Designing a minibinder against a PemK/MazF family toxin

A histidine, the penultimate residue of the chain, marked one edge of the site on this type II toxin-antitoxin PemK/MazF family toxin from Gammaproteobacteria. The starting binder, 85 residues long, laid two helices against the site. All structures and effects on binding described here came from computational prediction, not from laboratory experiments.

Target: MPITIHPRPGQILKCDFSEGFKEPEIVKRRPVLVLASYDSRPGLVTVACLSTQEPNPPRDYHMVMQKGMLPQLGEFQKDTTWLKGDMVYTVGFHRLDRIRLGKKDPLTGKRVYFTQRLSRETMKSVYTCVLHGLKIGHISHHL

Starting binder: SSRARRARQVAAVFAPFMSLFDEEEEEYEEEEKKEGISKEERRRRRKERRAEREKVLAEVMKEAEESFDKQDAERAAKKAKKKKG

The predicted pose of the binder on its target:
């Protein structure tokens, strides 16, 4: 179930942030956006959180995610999903799973996973939000 | 430390330039082959592009670290004023 290979920037995965808690504790899983993953840090992925909670007020490190780029997430599915550029974490592969889509492929019978990556242009906006979260938004011109 | 964490996040933002390099290099290779550019010249161009990207990344990291230094100094100065006030 957990991923075993480094994901690519712009992929959306399901991340278990509730590790370390035991029953009867509620285990929470949330979608995350992959920012970076590379061989020099084996088994680690840097991600930004996706949230259905609208920020109030929205800040320069917040970004609305295009609805067509997100998987159907059941309990997470809302009209609007936000990228929060100040909520960046480095997590292990064991926390990350591919997001399953609700139906199996009718031709093959296999489970279908969300595989879309955000465009390069969208990822520039995402990375700009992350830089604003670090209060260095001015270096985004290098993107 | 907090400084190291911030630096790693900047690297996570800009390291994809290096990761995307391989995809762009495949496109350059195909176009250069169509233009009849020699294998030796294609290899030279690839090496130059890589060197330039590494240079840009180093410059970006330096700029980010300078900005963090300034932020930390301003924060320390504000703390010193509150303590005296």
């Amino acid at each position: 179930m957990p991923i075993t290979i480094h994901p690519r920037p712009g992929q959306i995965l399901k991340c278990d942030f509730s590790e370390g808690f035991k029953e009867p504790e509620i285990v929470k899983r949330r979608p995350v956006l992959v920012l970076a993953s590379y061989d020099s840090r084996p088994g680690l992925v840097t991600v930004a959180c996706l949230s259905t909670q609208e920020p109030n007020p929205p800040r320069d490190y917040h970004m609305v995610m295009q609805k067509g780029m997100l998987p159907q997430l059941g309990e997470f599915q809302k009209d609007t999903t936000w990228l929060k550029g100040d909520m960046v974490y480095t997590v292990g592969f064991h926390r990350l799973d591919r997001i399953r889509l609700g139906k199996k492929d009718p031709l093959t019978g296999k489970r279908v996973y969300f595989t879309q990556r955000l465009s390069r242009e969208t990822m520039k906006s995402v990375y700009t939000c992350v830089l604003h979260g670090l209060k260095i938004g001015h270096i985004s011109h290098h993107l | 430390s907090s400084r190291a964490r911030r630096a790693r996040q900047v690297a996570a933002v800009f390291a994809p330039f290096m990761s995307l390099f391989d995809e762009e290099e495949e496109e350059y290779e195909e176009e250069e082959k169509k233009e009849g550019i020699s294998k030796e010249e294609r290899r030279r161009r690839r090496k130059e592009r890589r060197a330039e990207r590494e240079k840009v990344l180093a410059e970006v990291m330096k700029e980010a670290e300078e900005s963090f230094d300034k932020q930390d100094a301003e924060r320390a100065a504000k703390k010193a004023k509150k303590k005296k006030g």

Each variant carried two substitutions in the binder and was compared with the current lead, initially the starting design.

The first variant combined V13I and E24K on the first helix. V13 had packed against target Y127, V130 and L131, and E24 had formed a salt bridge with target R120. With these substitutions, the binder appeared to bind far less tightly in the prediction. No reliable pose emerged; crowding at 13 or charge repulsion at 24 could have been responsible.

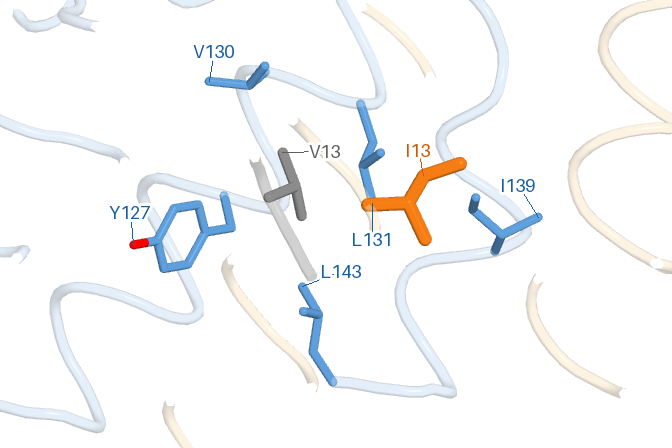
V13I overlaid on the earlier pose near target Y127, V130 and L131, with the old side chain gray, the new one orange and target residues blue. Dashes in these pictures mark polar contacts in a single prediction; the text counts only contacts that most of the models share.

R6W and Q71D replaced an arginine lying against target L134 and a second-helix glutamine hydrogen-bonded to the backbone of target K135. This was a far weaker predicted hit than the current lead. The binder could not be placed confidently, leaving the bulky tryptophan and the short, charged aspartate both under suspicion.

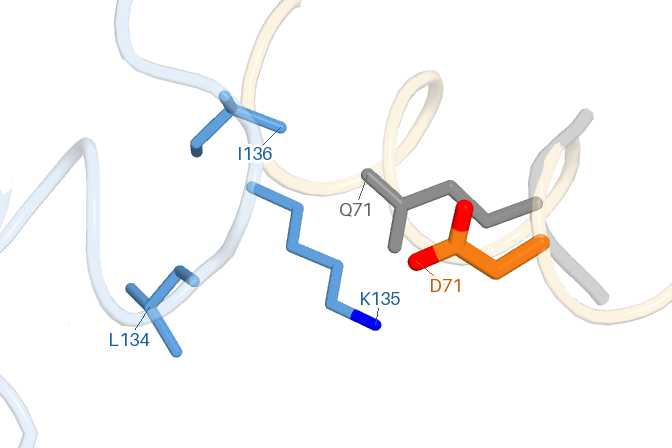
Q71D overlaid on the earlier pose near target L134, K135 and I136.

Next came F17Y and E63L. F17 had rested on target H142, that penultimate histidine, and L143, while E63 touched target I139 and hydrogen-bonded to H142. Predicted binding deteriorated. Y17 added packing and a hydrogen bond to the I139 backbone, but L63 could not bond to H142, and the binder's bonds to target H138 and K135 disappeared. Those losses may have outweighed the gains.

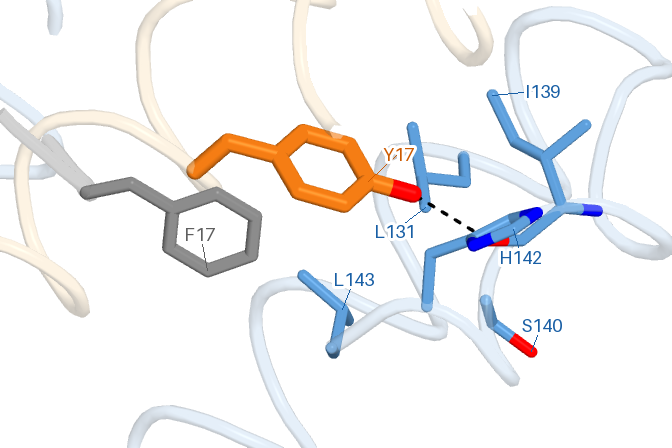
F17Y near target L131, I139, H142 and L143, with the old binder overlaid on the new pose.

L20I and Q71W altered a leucine that grazed target R120 and the glutamine bonded to target K135. Edited this way, the binder was expected to bind much less strongly. There was no trustworthy pose to show whether the branched isoleucine or the large indole was the problem.

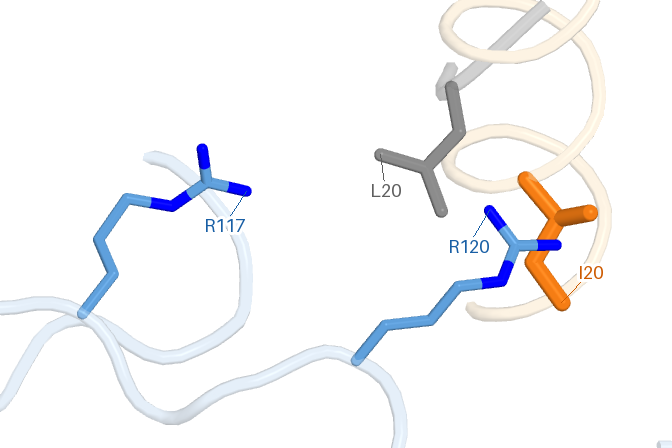
L20I overlaid on the earlier pose near target R117 and R120.

A64L enlarged an alanine just within reach of target I136 and I139, and Q71L again replaced the glutamine bonded to K135. The variant showed much poorer predicted binding. L64 reached I136, but binder F68 lost that contact, E63 left I139, and L71 found no stable partner. The extra bulk at 64 may have displaced its neighbours.

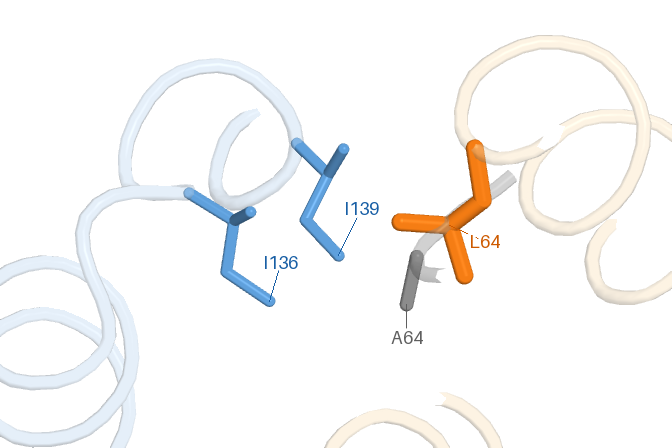
A64L beside target I136 and I139.

R8K changed a binder residue with no lasting target contact, and E24N removed the salt bridge to target R120. In a word, the prediction was neutral. N24 hydrogen-bonded to R120 instead, suggesting that a negative charge was dispensable there.

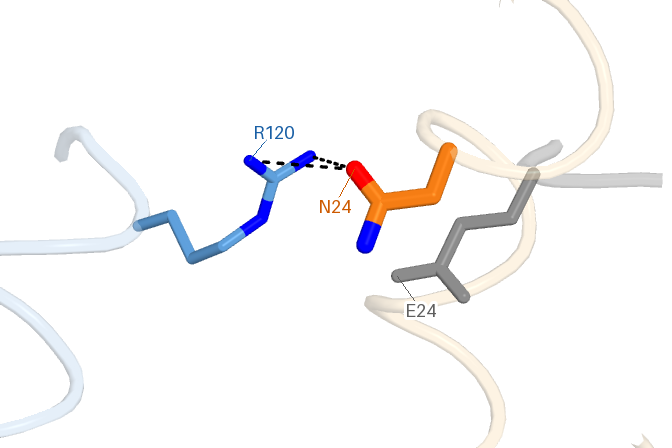
E24N beside target R120.

P16A and F68D replaced a proline lying on target P9 and Y127 and a phenylalanine lying on target I136. With this pair, the modelled binder appeared to hold far less tightly. No convincing pose was found. A carboxylate would be a poor partner for isoleucine, though the smaller alanine could also have contributed.

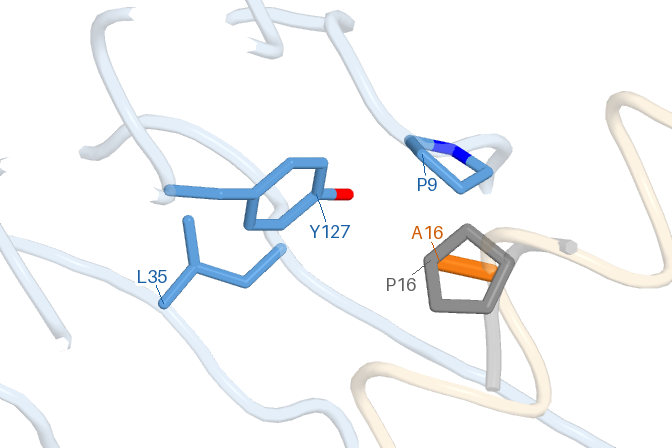
P16A overlaid on the earlier pose near target P9, L35 and Y127.

Q9N shortened a glutamine touching target V88 and L134, and V13I again enlarged the valine on target Y127, V130 and L131. The result was a weaker predicted hit. N9 hardly reached L134, and I13 packed on target I136 instead of the valine's partners. Both variants containing V13I had lost ground, hinting that valine fitted better, although neither isolated it.

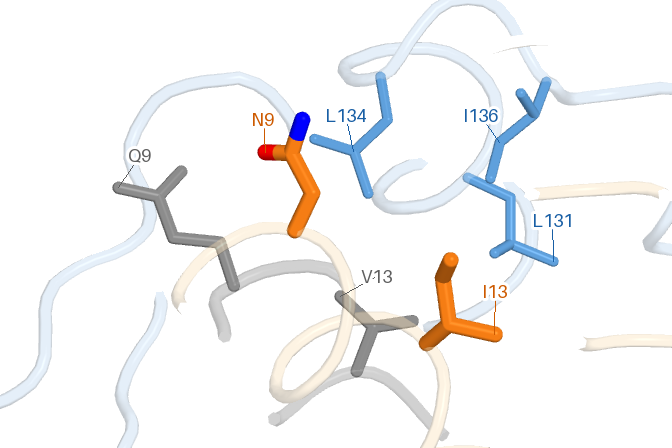
V13I and Q9N near target L131, L134 and I136, with the old binder overlaid on the new pose.

P16V was then paired with Q71L, replacing the proline on target P9 and Y127 and the glutamine bonded to target K135. Predicted binding improved greatly, and this variant became the current lead. V16 kept the Y127 contact, L71 packed against K135, and binder L20 and E27 settled onto target R120. Replacing a mid-helix proline restores a backbone hydrogen bond donor, which may have seated the helix better, while leucine suits the aliphatic stem of a lysine.

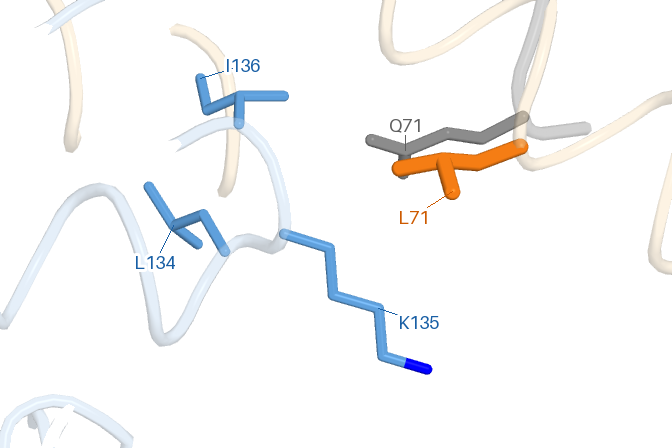
Q71L beside target L134, K135 and I136.

F17R and E63Q followed. In the current lead, F17 lay among target L131, I139, H142 and L143, and E63 packed on I139 and H142, hydrogen-bonding to the latter. So edited, the binder was predicted to bind far less strongly. The pose shifted, R17 bonded to the L143 backbone but came close to positively charged target K124, and Q63 scarcely reached its partners. Arginine was probably ill suited to this hydrophobic patch.

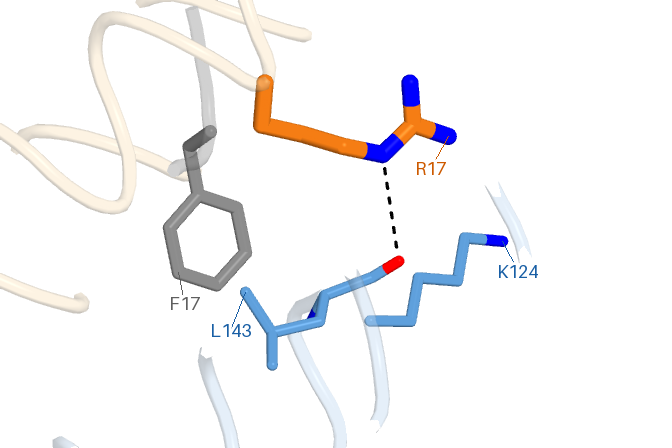
F17R near target K124 and L143, with the old binder overlaid on the new pose.

E23L replaced a glutamate that touched target P9 and formed salt bridges with target R8 and R117, while R50F changed a residue making no regular contact. The variant showed better predicted binding and became the current lead. L23 packed on target P9, R120 and M123, binder E26 picked up the bridge to R117, and F50 stayed clear. The partly nonpolar surroundings may have favored an uncharged residue at 23.

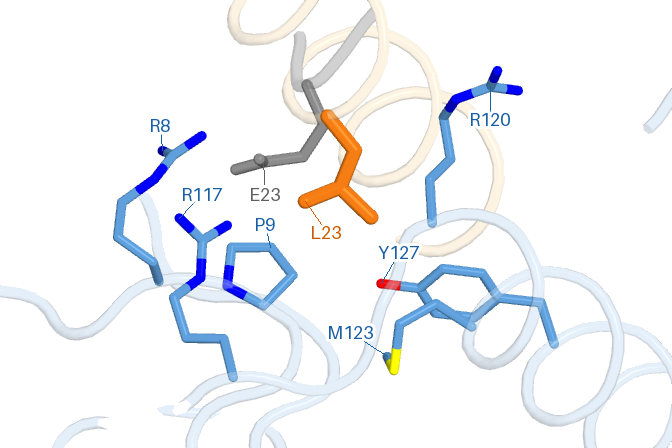
E23L among target R8, P9, R117, R120 and M123.

V16P restored the proline where valine touched target Y127, and M18E replaced a methionine on target Y38. The computed verdict, in a word, was worse. Both positions kept their partners, though binder F68 lost target L134. Helix strain from proline or a charge against the tyrosine ring could explain the decline.

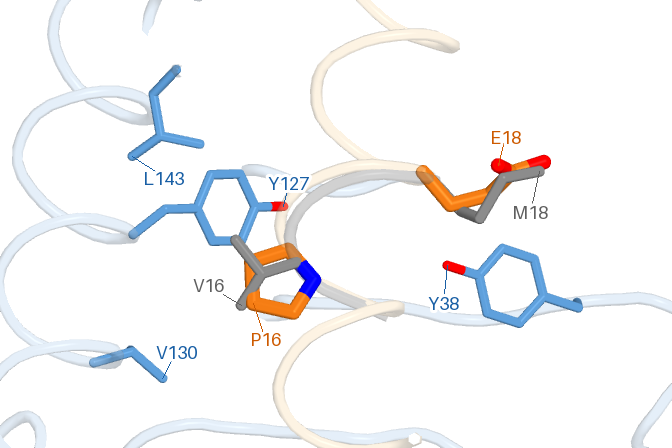
V16P and M18E near target Y38, Y127, V130 and L143.

S19G removed a serine that touched target P9 and hydrogen-bonded to target Y38 and the L35 backbone; V56L lengthened a valine with no consistent contact. With both, the binder appeared to bind more tightly in the model, and it became the current lead. G19 only brushed the target, L56 reached H142, and binder Q9 and A12 gained target L134, as F14 did Y38. Losing the serine side chain may have let the helix settle closer.

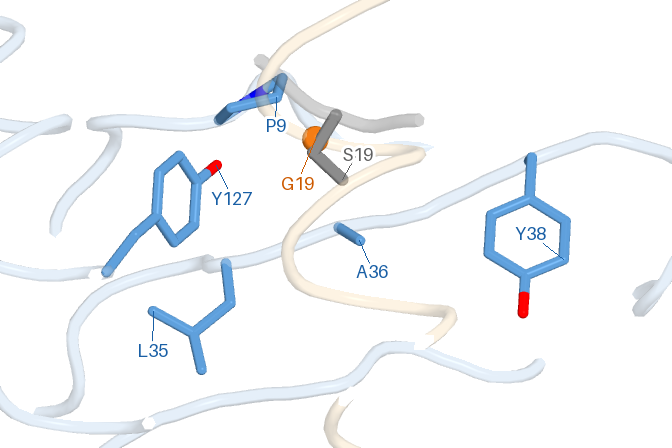
S19G beside target P9, L35, A36, Y38 and Y127.

A12N and L23G changed an alanine on target L134 and the leucine on target P9, R120 and M123. The predicted hit was comparable to the current lead, which was retained. N12 still touched L134, G23 made almost no contact, and binder E24 formed a salt bridge with R120. The earlier gain may therefore have owed more to removing glutamate than to leucine's packing.

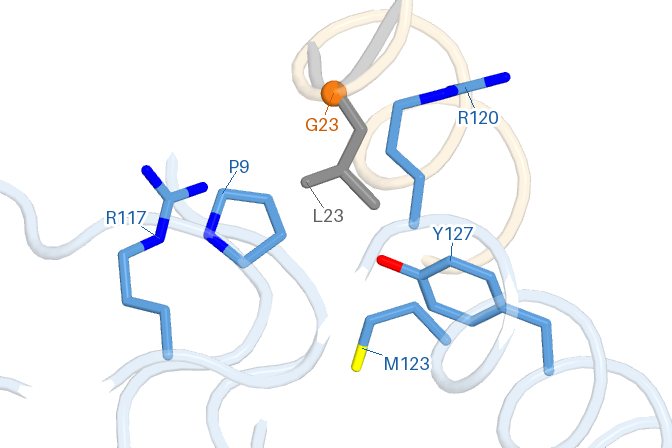
L23G near target P9, R120 and M123.

F17W and G19L enlarged the phenylalanine on target I139, H142 and L143 and the glycine skimming target P9, L35, A36 and Y127. Predicted binding deteriorated sharply. No credible pose remained, plausibly because one or both side chains were too large for the space.

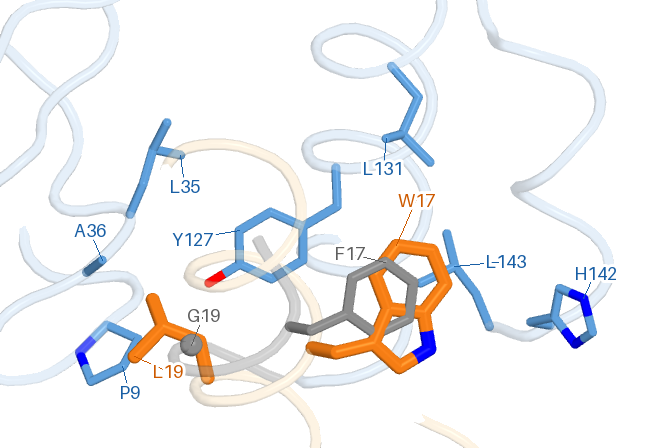
F17W and G19L overlaid on the earlier pose near target P9, L35, A36, Y127 and H142.

F50R and L56V reversed two earlier substitutions, at a phenylalanine clear of the target and a leucine on target H142. Edited this way, the binder was expected to bind about as strongly, and the current lead stayed. Neither restored residue made a lasting contact. This pointed to E23L and S19G as the likelier sources of their respective gains.

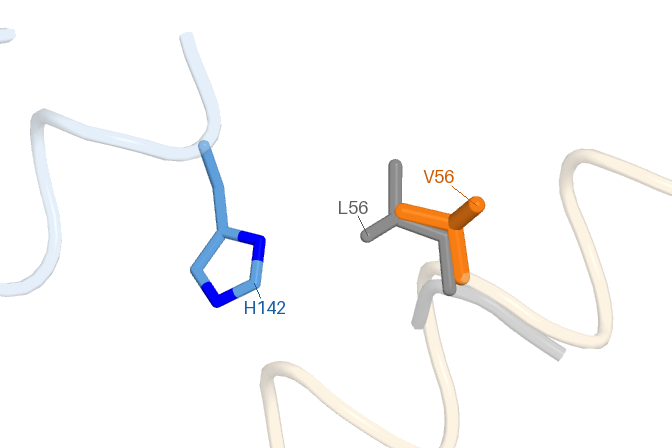
L56V beside target H142.

V60N and L71A replaced a valine on target H142 and the leucine on target K135. The variant showed poorer predicted binding. N60 still touched H142, but binder L56 no longer did, and A71 fell short of K135. Reduced hydrophobic packing at either spot could account for it.

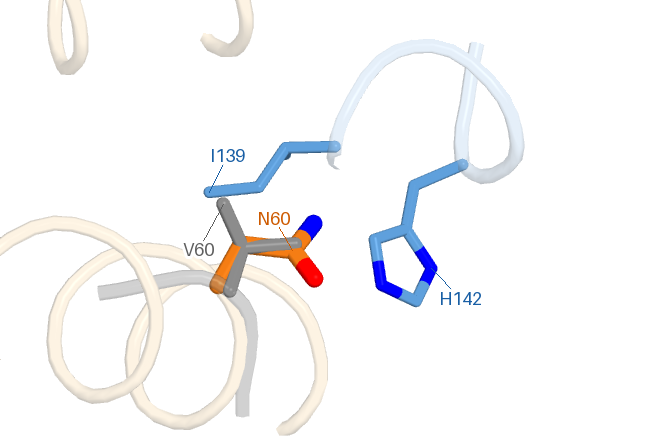
V60N beside target I139 and H142.

D22Q changed an aspartate that touched target P9 and formed a salt bridge with target R8, and E30A changed a glutamate without a stable partner. The predicted effect, in a word, was neutral, and neither was kept. Q22 retained the P9 contact without the bridge, suggesting that this charge pair contributed little.

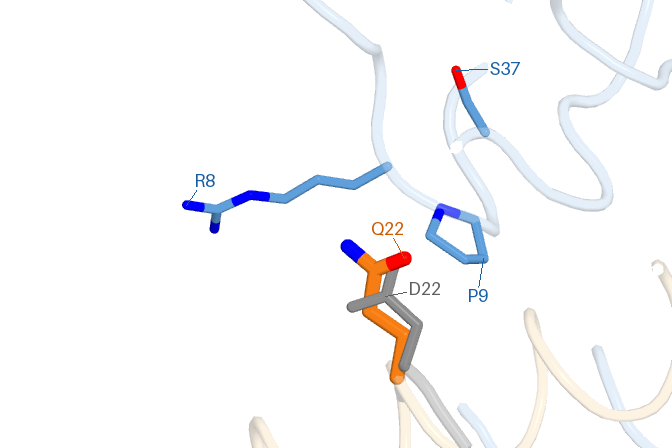
D22Q beside target R8, P9 and S37.

The best design overall carried P16V, S19G, E23L, R50F, V56L and Q71L. It was predicted to bind far better than the starting design, with a confidently modelled interface.

Final binder: SSRARRARQVAAVFAVFMGLFDLEEEEYEEEEKKEGISKEERRRRRKERFAEREKLLAEVMKEAEESFDKLDAERAAKKAKKKKG

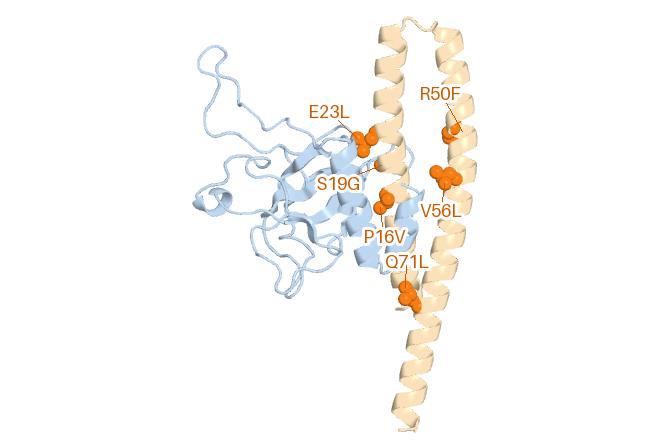
The final complex, with the target pale blue, the binder pale orange and side chains that differ from the start as orange spheres.

The predictions favored a binder with snug, mostly nonpolar side chains along the target's C-terminal helices. On the first helix, that meant valine at 13, valine rather than proline at 16 against target Y127 and V130, and phenylalanine at 17 against I139, H142 and L143. Glycine suited position 19, facing target L35 and A36, and an uncharged residue suited 23. On the second helix, they favored a small residue at 64, V60 and the hydrogen-bonding E63 at target H142, F68 on target L134 and I136, and leucine at 71 along target K135. Binder acids complemented target R8, R117 and R120, although the charges at 22 and 24 seemed expendable.

The changes to avoid, on this evidence, were added bulk at 13, 17, 19 or 64, charges at 17 or 68, a positive charge facing target R120, and aspartate, tryptophan or alanine at 71. Since substitutions came in pairs, each of these preferences remained an inference.